Shaping a nanobody against an endonuclease domain-containing protein

The starting design is a 116-residue nanobody modelled against an endonuclease domain-containing protein from Owenweeksia hongkongensis. Every structure and binding outcome here comes from computation rather than experiment.

Target: MPKSNMHHKAEGDTFKFARMLRQEFTEAEDKLWQKVRGRRLGAKFRRQHPIDKFIVDFYCFDKKLIIEVDGGIHLTPEVKENDKQRQTLIESLGYRFLRFTNNEVMNDIDLVLERIKVEINNI

Starting nanobody: QVQLQESGGGLVQAGGSLRLSCVASGRSISDMWMVWFRQAPGKERKFVAAILYDFILYAESVKGRFTISRDNAKNTVHLQMNSLKPEDTAVYYCHSYDPDERKRYWGKGTQVTVSS

Computed backbone of the complex, before any changes:
Amino acid sequence: MPKSNMHHKAEGDTFKFARMLRQEFTEAEDKLWQKVRGRRLGAKFRRQHPIDKFIVDFYCFDKKLIIEVDGGIHLTPEVKENDKQRQTLIESLGYRFLRFTNNEVMNDIDLVLERIKVEINNI
Amino acid sequence: QVQLQESGGGLVQAGGSLRLSCVASGRSISDMWMVWFRQAPGKERKFVAAILYDFILYAESVKGRFTISRDNAKNTVHLQMNSLKPEDTAVYYCHSYDPDERKRYWGKGTQVTVSS
Repeated sequence: MPKSNMHHKAEGDTFKFARMLRQEFTEAEDKLWQKVRGRRLGAKFRRQHPIDKFIVDFYCFDKKLIIEVDGGIHLTPEVKENDKQRQTLIESLGYRFLRFTNNEVMNDIDLVLERIKVEINNI
Repeated sequence: QVQLQESGGGLVQAGGSLRLSCVASGRSISDMWMVWFRQAPGKERKFVAAILYDFILYAESVKGRFTISRDNAKNTVHLQMNSLKPEDTAVYYCHSYDPDERKRYWGKGTQVTVSS
């Protein structure tokens, strides 16, 4: 498919943006947000923030740290490869990435927060 | 508490141009999603364009014809509409969304009518 990559920005960002407009946050995303908002971990986070041509779940600007909560995303090889390419591109721009599952956030939130604190304090 | 006021709508012939403005008061728009929607008679509101920082997104039906921009110093968002078509006829709404606080604000809308 020789021209499919010419429109990669609009398609991927369009889906994430549409979810945001419908306020479709998962329970895990909301739980994590309540723990990081208001500088509760010592750094400012924003949610549903644009980075380059993508929209990311959580972003700490001062630390260039992105956090994503993977809530039951499709596991097809194409979806996995596109997600890997997205993360690789974002990391090549100097951002660091942490990923958690919904289960980790819902059932192991204290461990999730400790991992985030380590990254916030990492030089 | 954000108040949004649109201006710049009106009657224009097909192929013409209009520039919409949305002035916000009560809060800076620099950290908020600013979005234009439109609603034709008897239809649902539809997304037109959005901006936050340097990120910009357009509906496919308006790409290449409409340009969204903002002036943070004036707390204003603009929609430059060129090559207008009769199907662009609608009430255009300015919308702001703060996902951190889950707060949404809507303007009262401005009518755009494109005659053939």

Numbering runs sequentially along each chain, not by an antibody scheme. The nanobody's CDR1 places W33 against target F17, M20, P50 and I55, while its framework touches the helix carrying F17 and L21. CDR2 covers the target around P50, and CDR3 reaches from that helix to the strand residues R46 and R47. Each round alters the best design so far, called the parent.

1. What does M32D/R104Q, in CDR1 and CDR3, do to the starting design? Predicted affinity increases. Binder position 32 has no steady contact either way. R104 lay against target L21 and Q23 and hydrogen-bonded to the backbone of M20 and L21, whereas Q104 only grazes Q23. These contacts do not explain the gain, and neither substitution can be credited alone. Both carry forward.

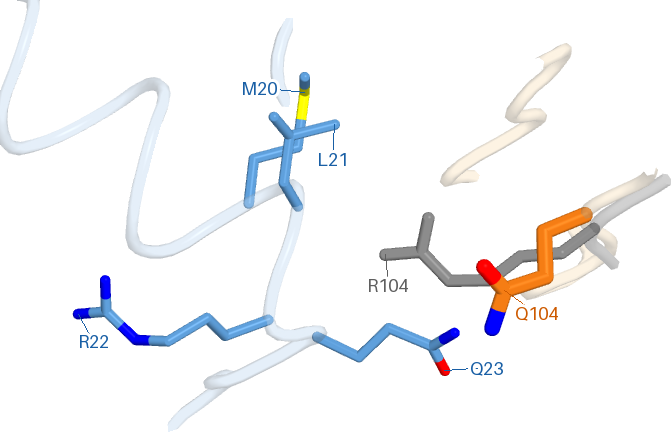
R104Q beside target M20, L21, R22 and Q23, with the old side chain gray, the new one orange and target residues blue. Here and below, any dashes link polar atoms that lie close in one sampled model; the description keeps to bonds found in a majority of the models.

2. How does W33I/I56T, in CDR1 and CDR2, compare? It ranks far worse, with no reliable placement on the target, and the parent stays. Binder I56 had no steady contact, but W33 filled a hydrophobic patch and hydrogen-bonded to the target's Q48 backbone. Isoleucine is smaller and has no side-chain donor, making W33I the likelier cause, though the pair cannot prove it.

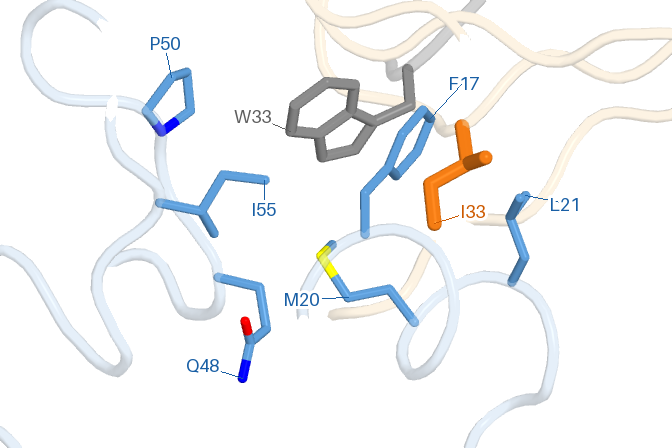
W33I among target F17, M20, L21, Q48, P50 and I55.

3. What if Y97L replaces an aromatic ring in CDR3? The modelled interaction gets stronger. Tyrosine touched target M20 and Q23; leucine keeps both and adds L21, which binder F37 now also contacts. A compact, branched side chain seems to fit this nonpolar helix face better, even though binder E101 loses a salt bridge to target R37. This becomes the parent.

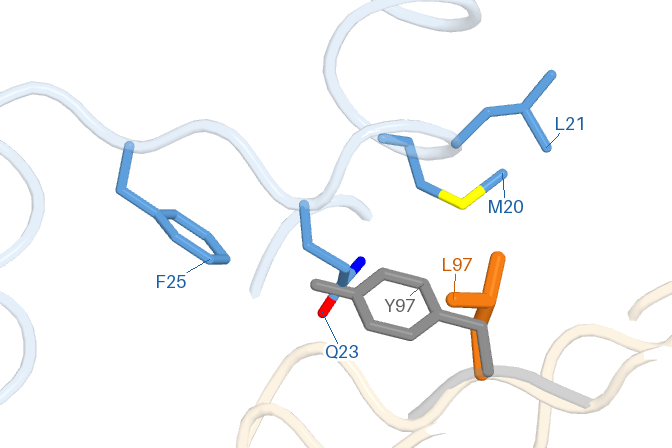
Y97L with target M20, L21, Q23 and F25.

4. Does the extra methylene of D100E matter in CDR3? It is expected to reduce affinity sharply, so aspartate stays. Glutamate keeps the salt bridge to target R46, but the backbone hydrogen bonds from binder 100 and P99 to R47 disappear, as does that from binder D31 to R46. The longer side chain probably pushes the loop out of register.

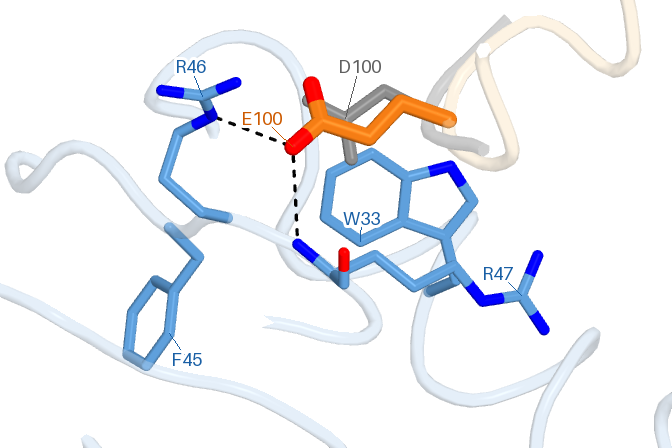
D100E near target W33, F45, R46 and R47.

5. Where does L52A/L97Y, in CDR2 and CDR3, land? It ranks worse and is dropped. Binder A52 only brushes target P50, where leucine rested, and the restored tyrosine gives up target L21. Binder Y53 also loses a hydrogen bond to target R46. Round 3 suggests that the tyrosine contributes, leaving alanine's share unclear.

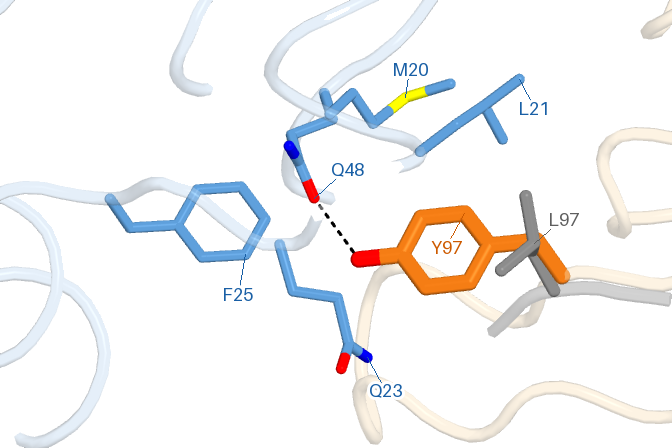
L97Y with target M20, L21, Q23, F25 and Q48.

6. What comes of F55W/L97F, which enlarges side chains in CDR2 and CDR3? The pair is expected to hurt, and the parent stands. Binder W55 keeps phenylalanine's contacts with target P50, K53 and I55, adding F17 and a hydrogen bond to the K53 backbone. However, binder F97 touches only M20, and V35 and F37 lose target L21. A ring at 97 may loosen the helix contact, although neither substitution is tested alone.

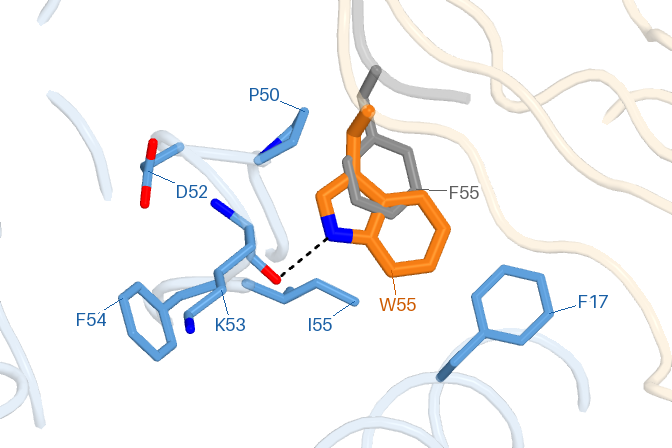
F55W beside target F17, P50, D52, K53, F54 and I55.

7. How does V35R, at the end of CDR1, fare? Predicted affinity decreases steeply, and the complex no longer takes a dependable shape. Binder V35 sits against target L21, where a long, charged arginine would probably lack both room and water. Valine stays.

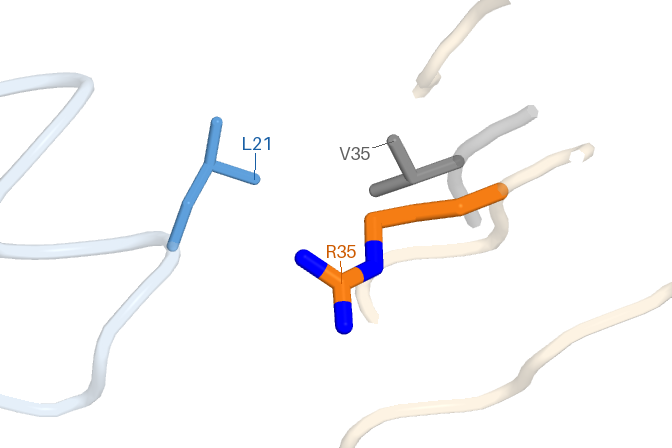
V35R next to target L21.

8. What happens with D31Y in CDR1? Predicted affinity is essentially unchanged, so the parent is kept. Both residues hydrogen-bond to target R46 through their own backbone, which plausibly explains why such different side chains can serve.

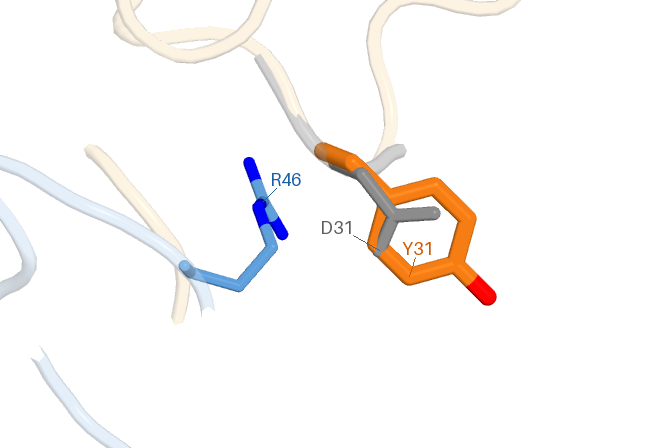
D31Y next to target R46.

9. And V35E, which brings a negative charge to CDR1? The modelled interaction gets weaker. Glutamate still touches target L21, but binder P99 loses its packing against target R47. As with arginine, placing a charge beside a hydrophobic side chain seems costly, though less so here. Valine is retained.

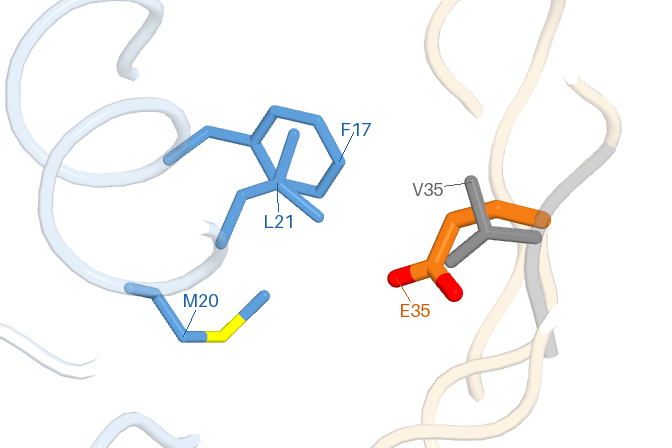
V35E with target F17, M20 and L21.

10. What does Y53R/F55I do in CDR2? It ranks far worse and is discarded, with no trustworthy binding arrangement emerging. Binder Y53 lay against target H49 and hydrogen-bonded to R46, while F55 covered P50, K53 and I55. Losing both rings removes broad packing surfaces, and arginine may repel target R46, but the effects cannot be separated.

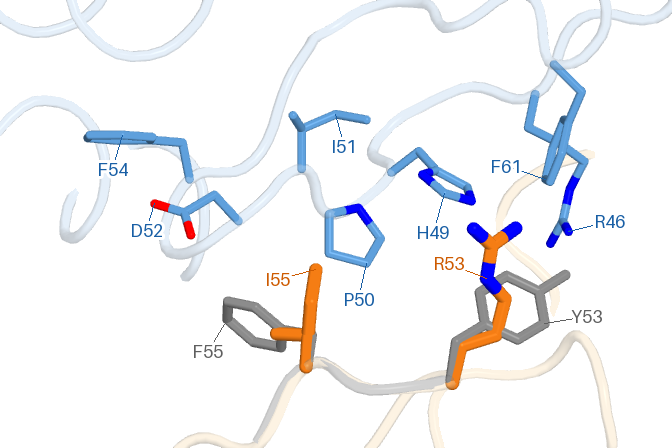
Y53R/F55I laid onto the parent's pose, near target R46, H49, P50, D52 and F54.

11. What about L52A on its own? It ranks about level with the parent, which stays. Alanine still reaches target P50, and binder Y53 now touches it too, perhaps making up for the lost bulk. This points to L97Y as the main cost in round 5.

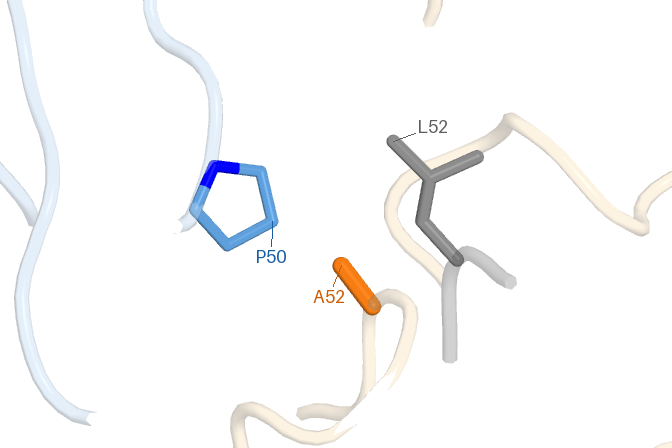
L52A next to target P50.

12. How does CDR3 respond to P99Y/D100T? Predicted affinity falls heavily, and the nanobody's position becomes uncertain. Binder P99 and D100 both made backbone hydrogen bonds to target R47, and D100 paired with R46. The substitutions remove proline's rigidity and aspartate's charge together, so either could be responsible. Neither is kept.

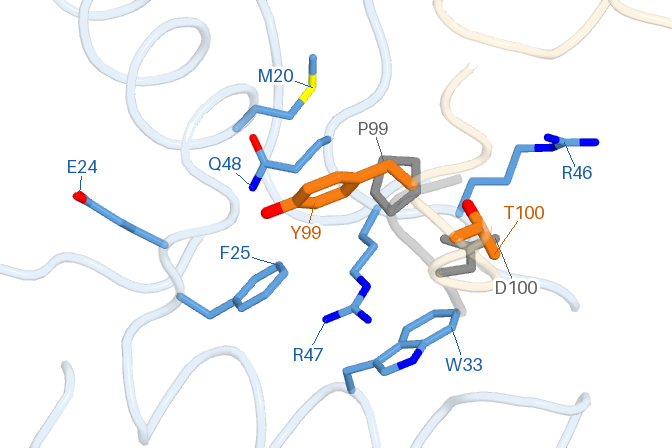
P99Y/D100T among target M20, F25, W33, R46, R47 and Q48.

13. What follows from D31Q/W33I, both in CDR1? The variant ranks far worse and finds no convincing fit, leaving the parent in place. Binder D31 contributed a backbone bond and tolerated tyrosine, whereas W33I now appears in another severe loss. That strengthens the inference that the hydrophobic patch needs the binder's tryptophan.

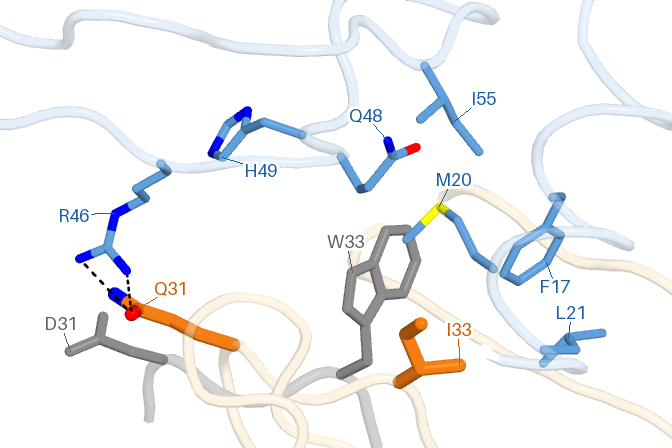
D31Q/W33I with target F17, M20, L21, R46, Q48 and I55.

14. What is the effect of D100W in CDR3? It is expected to hurt greatly and is set aside. Tryptophan lies against target W33, R46 and R47, but loses aspartate's salt bridge to R46 and hydrogen bonds to R47. Binder W33 also loses its bond to target Q48. Together with D100E, this suggests that the site needs both negative charge and short reach.

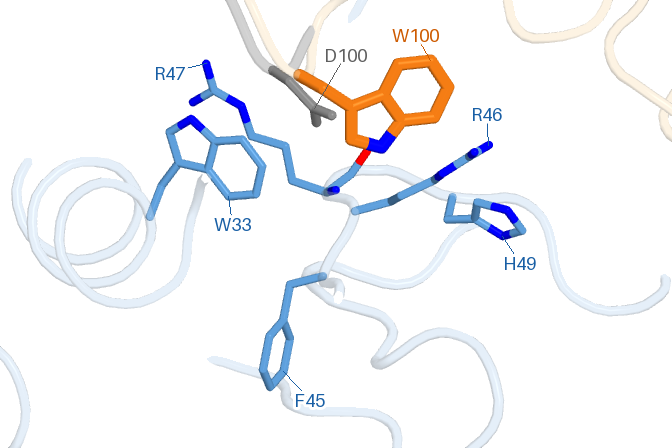
D100W near target W33, F45, R46, R47 and H49.

15. How does P99Q, also in CDR3, turn out? Predicted affinity decreases, so proline remains. Glutamine keeps the backbone bond to target R47 and adds hydrogen bonds to Q23, Q48 and the M20 backbone. Yet proline's packing against R47 and Q48 goes, along with binder D100's side-chain bond to the R47 backbone. Proline may shape the loop in a way that extra hydrogen bonds cannot replace.

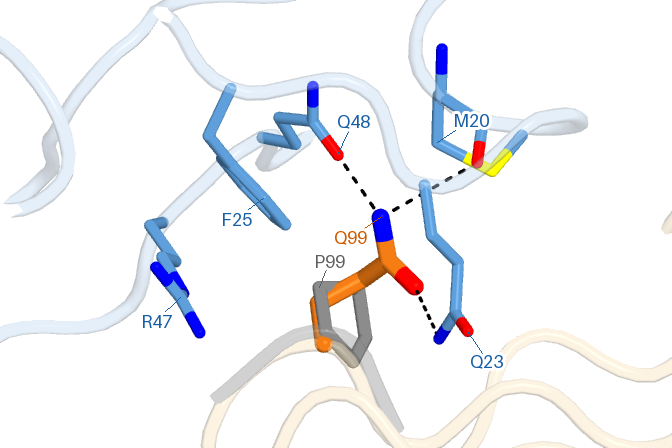
P99Q with target M20, Q23, F25, R47 and Q48.

16. Where does D31S/L52R, in CDR1 and CDR2, leave things? The modelled interaction gets much weaker, and the parent holds. Binder S31 loses the backbone bond to target R46. Binder R52 still touches P50 and bonds to the Q48 backbone, but brings positive charge close to R46. Since position 52 accepts alanine and 31 accepts tyrosine, repulsion is a plausible cause, though unproven.

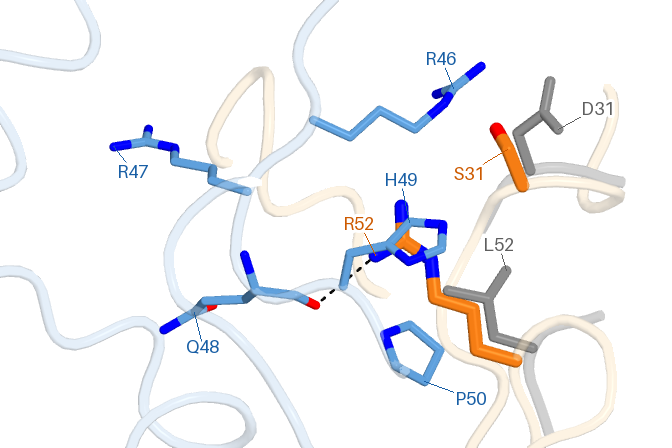
D31S/L52R beside target R46, R47, Q48, H49 and P50.

17. What does L97D do in CDR3? It is expected to reduce affinity substantially and is not kept. Aspartate retains target L21 but loses leucine's contacts with M20 and Q23, while binder V35 slips off L21. A short, charged group probably covers this nonpolar surface poorly.

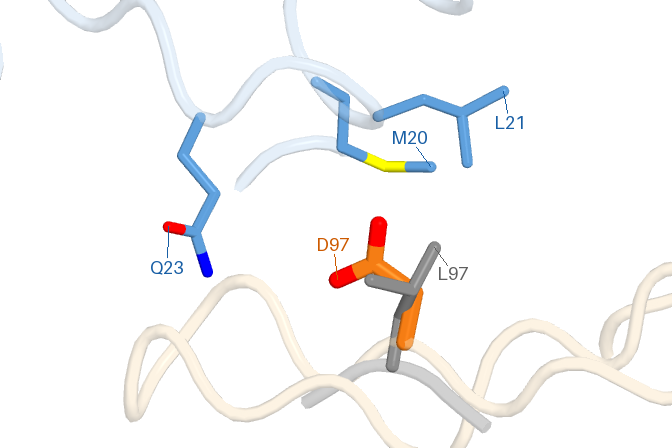
L97D with target M20, L21 and Q23.

The best design is the one from round 3, carrying M32D/Y97L/R104Q. It ranks far better than the start, and its interface is predicted with confidence.

Final nanobody: QVQLQESGGGLVQAGGSLRLSCVASGRSISDDWMVWFRQAPGKERKFVAAILYDFILYAESVKGRFTISRDNAKNTVHLQMNSLKPEDTAVYYCHSLDPDERKQYWGKGTQVTVSS

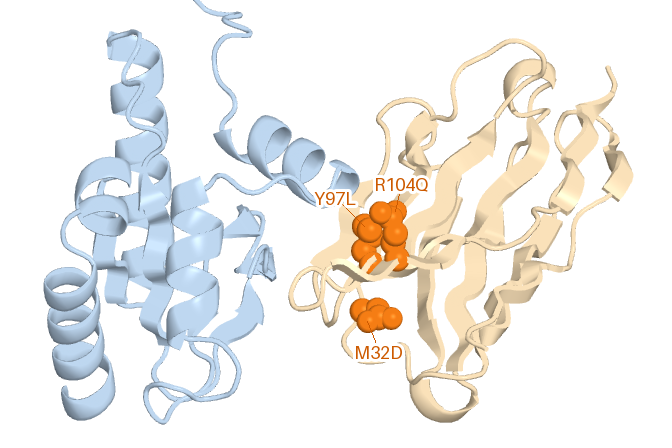
The final complex, with the target pale blue, the nanobody pale orange and side chains that differ from the start as orange spheres.

The predictions favor a binder that covers the target's F17, M20 and L21 with well-fitted nonpolar side chains: tryptophan at binder position 33, valine at 35 and leucine at 97. Along target R46 to Q48, they favor proline at 99 and aspartate at 100, which combine backbone hydrogen bonds with a salt bridge. The binder's rings at 53 and 55, around target H49 and P50, appear worth keeping, though their individual roles remain untested. Positions 31 and 52 allow some variation. The models discourage charge at 35 or 97, a ring at 97, a longer side chain at 100 and, less certainly, positive charge near target R46.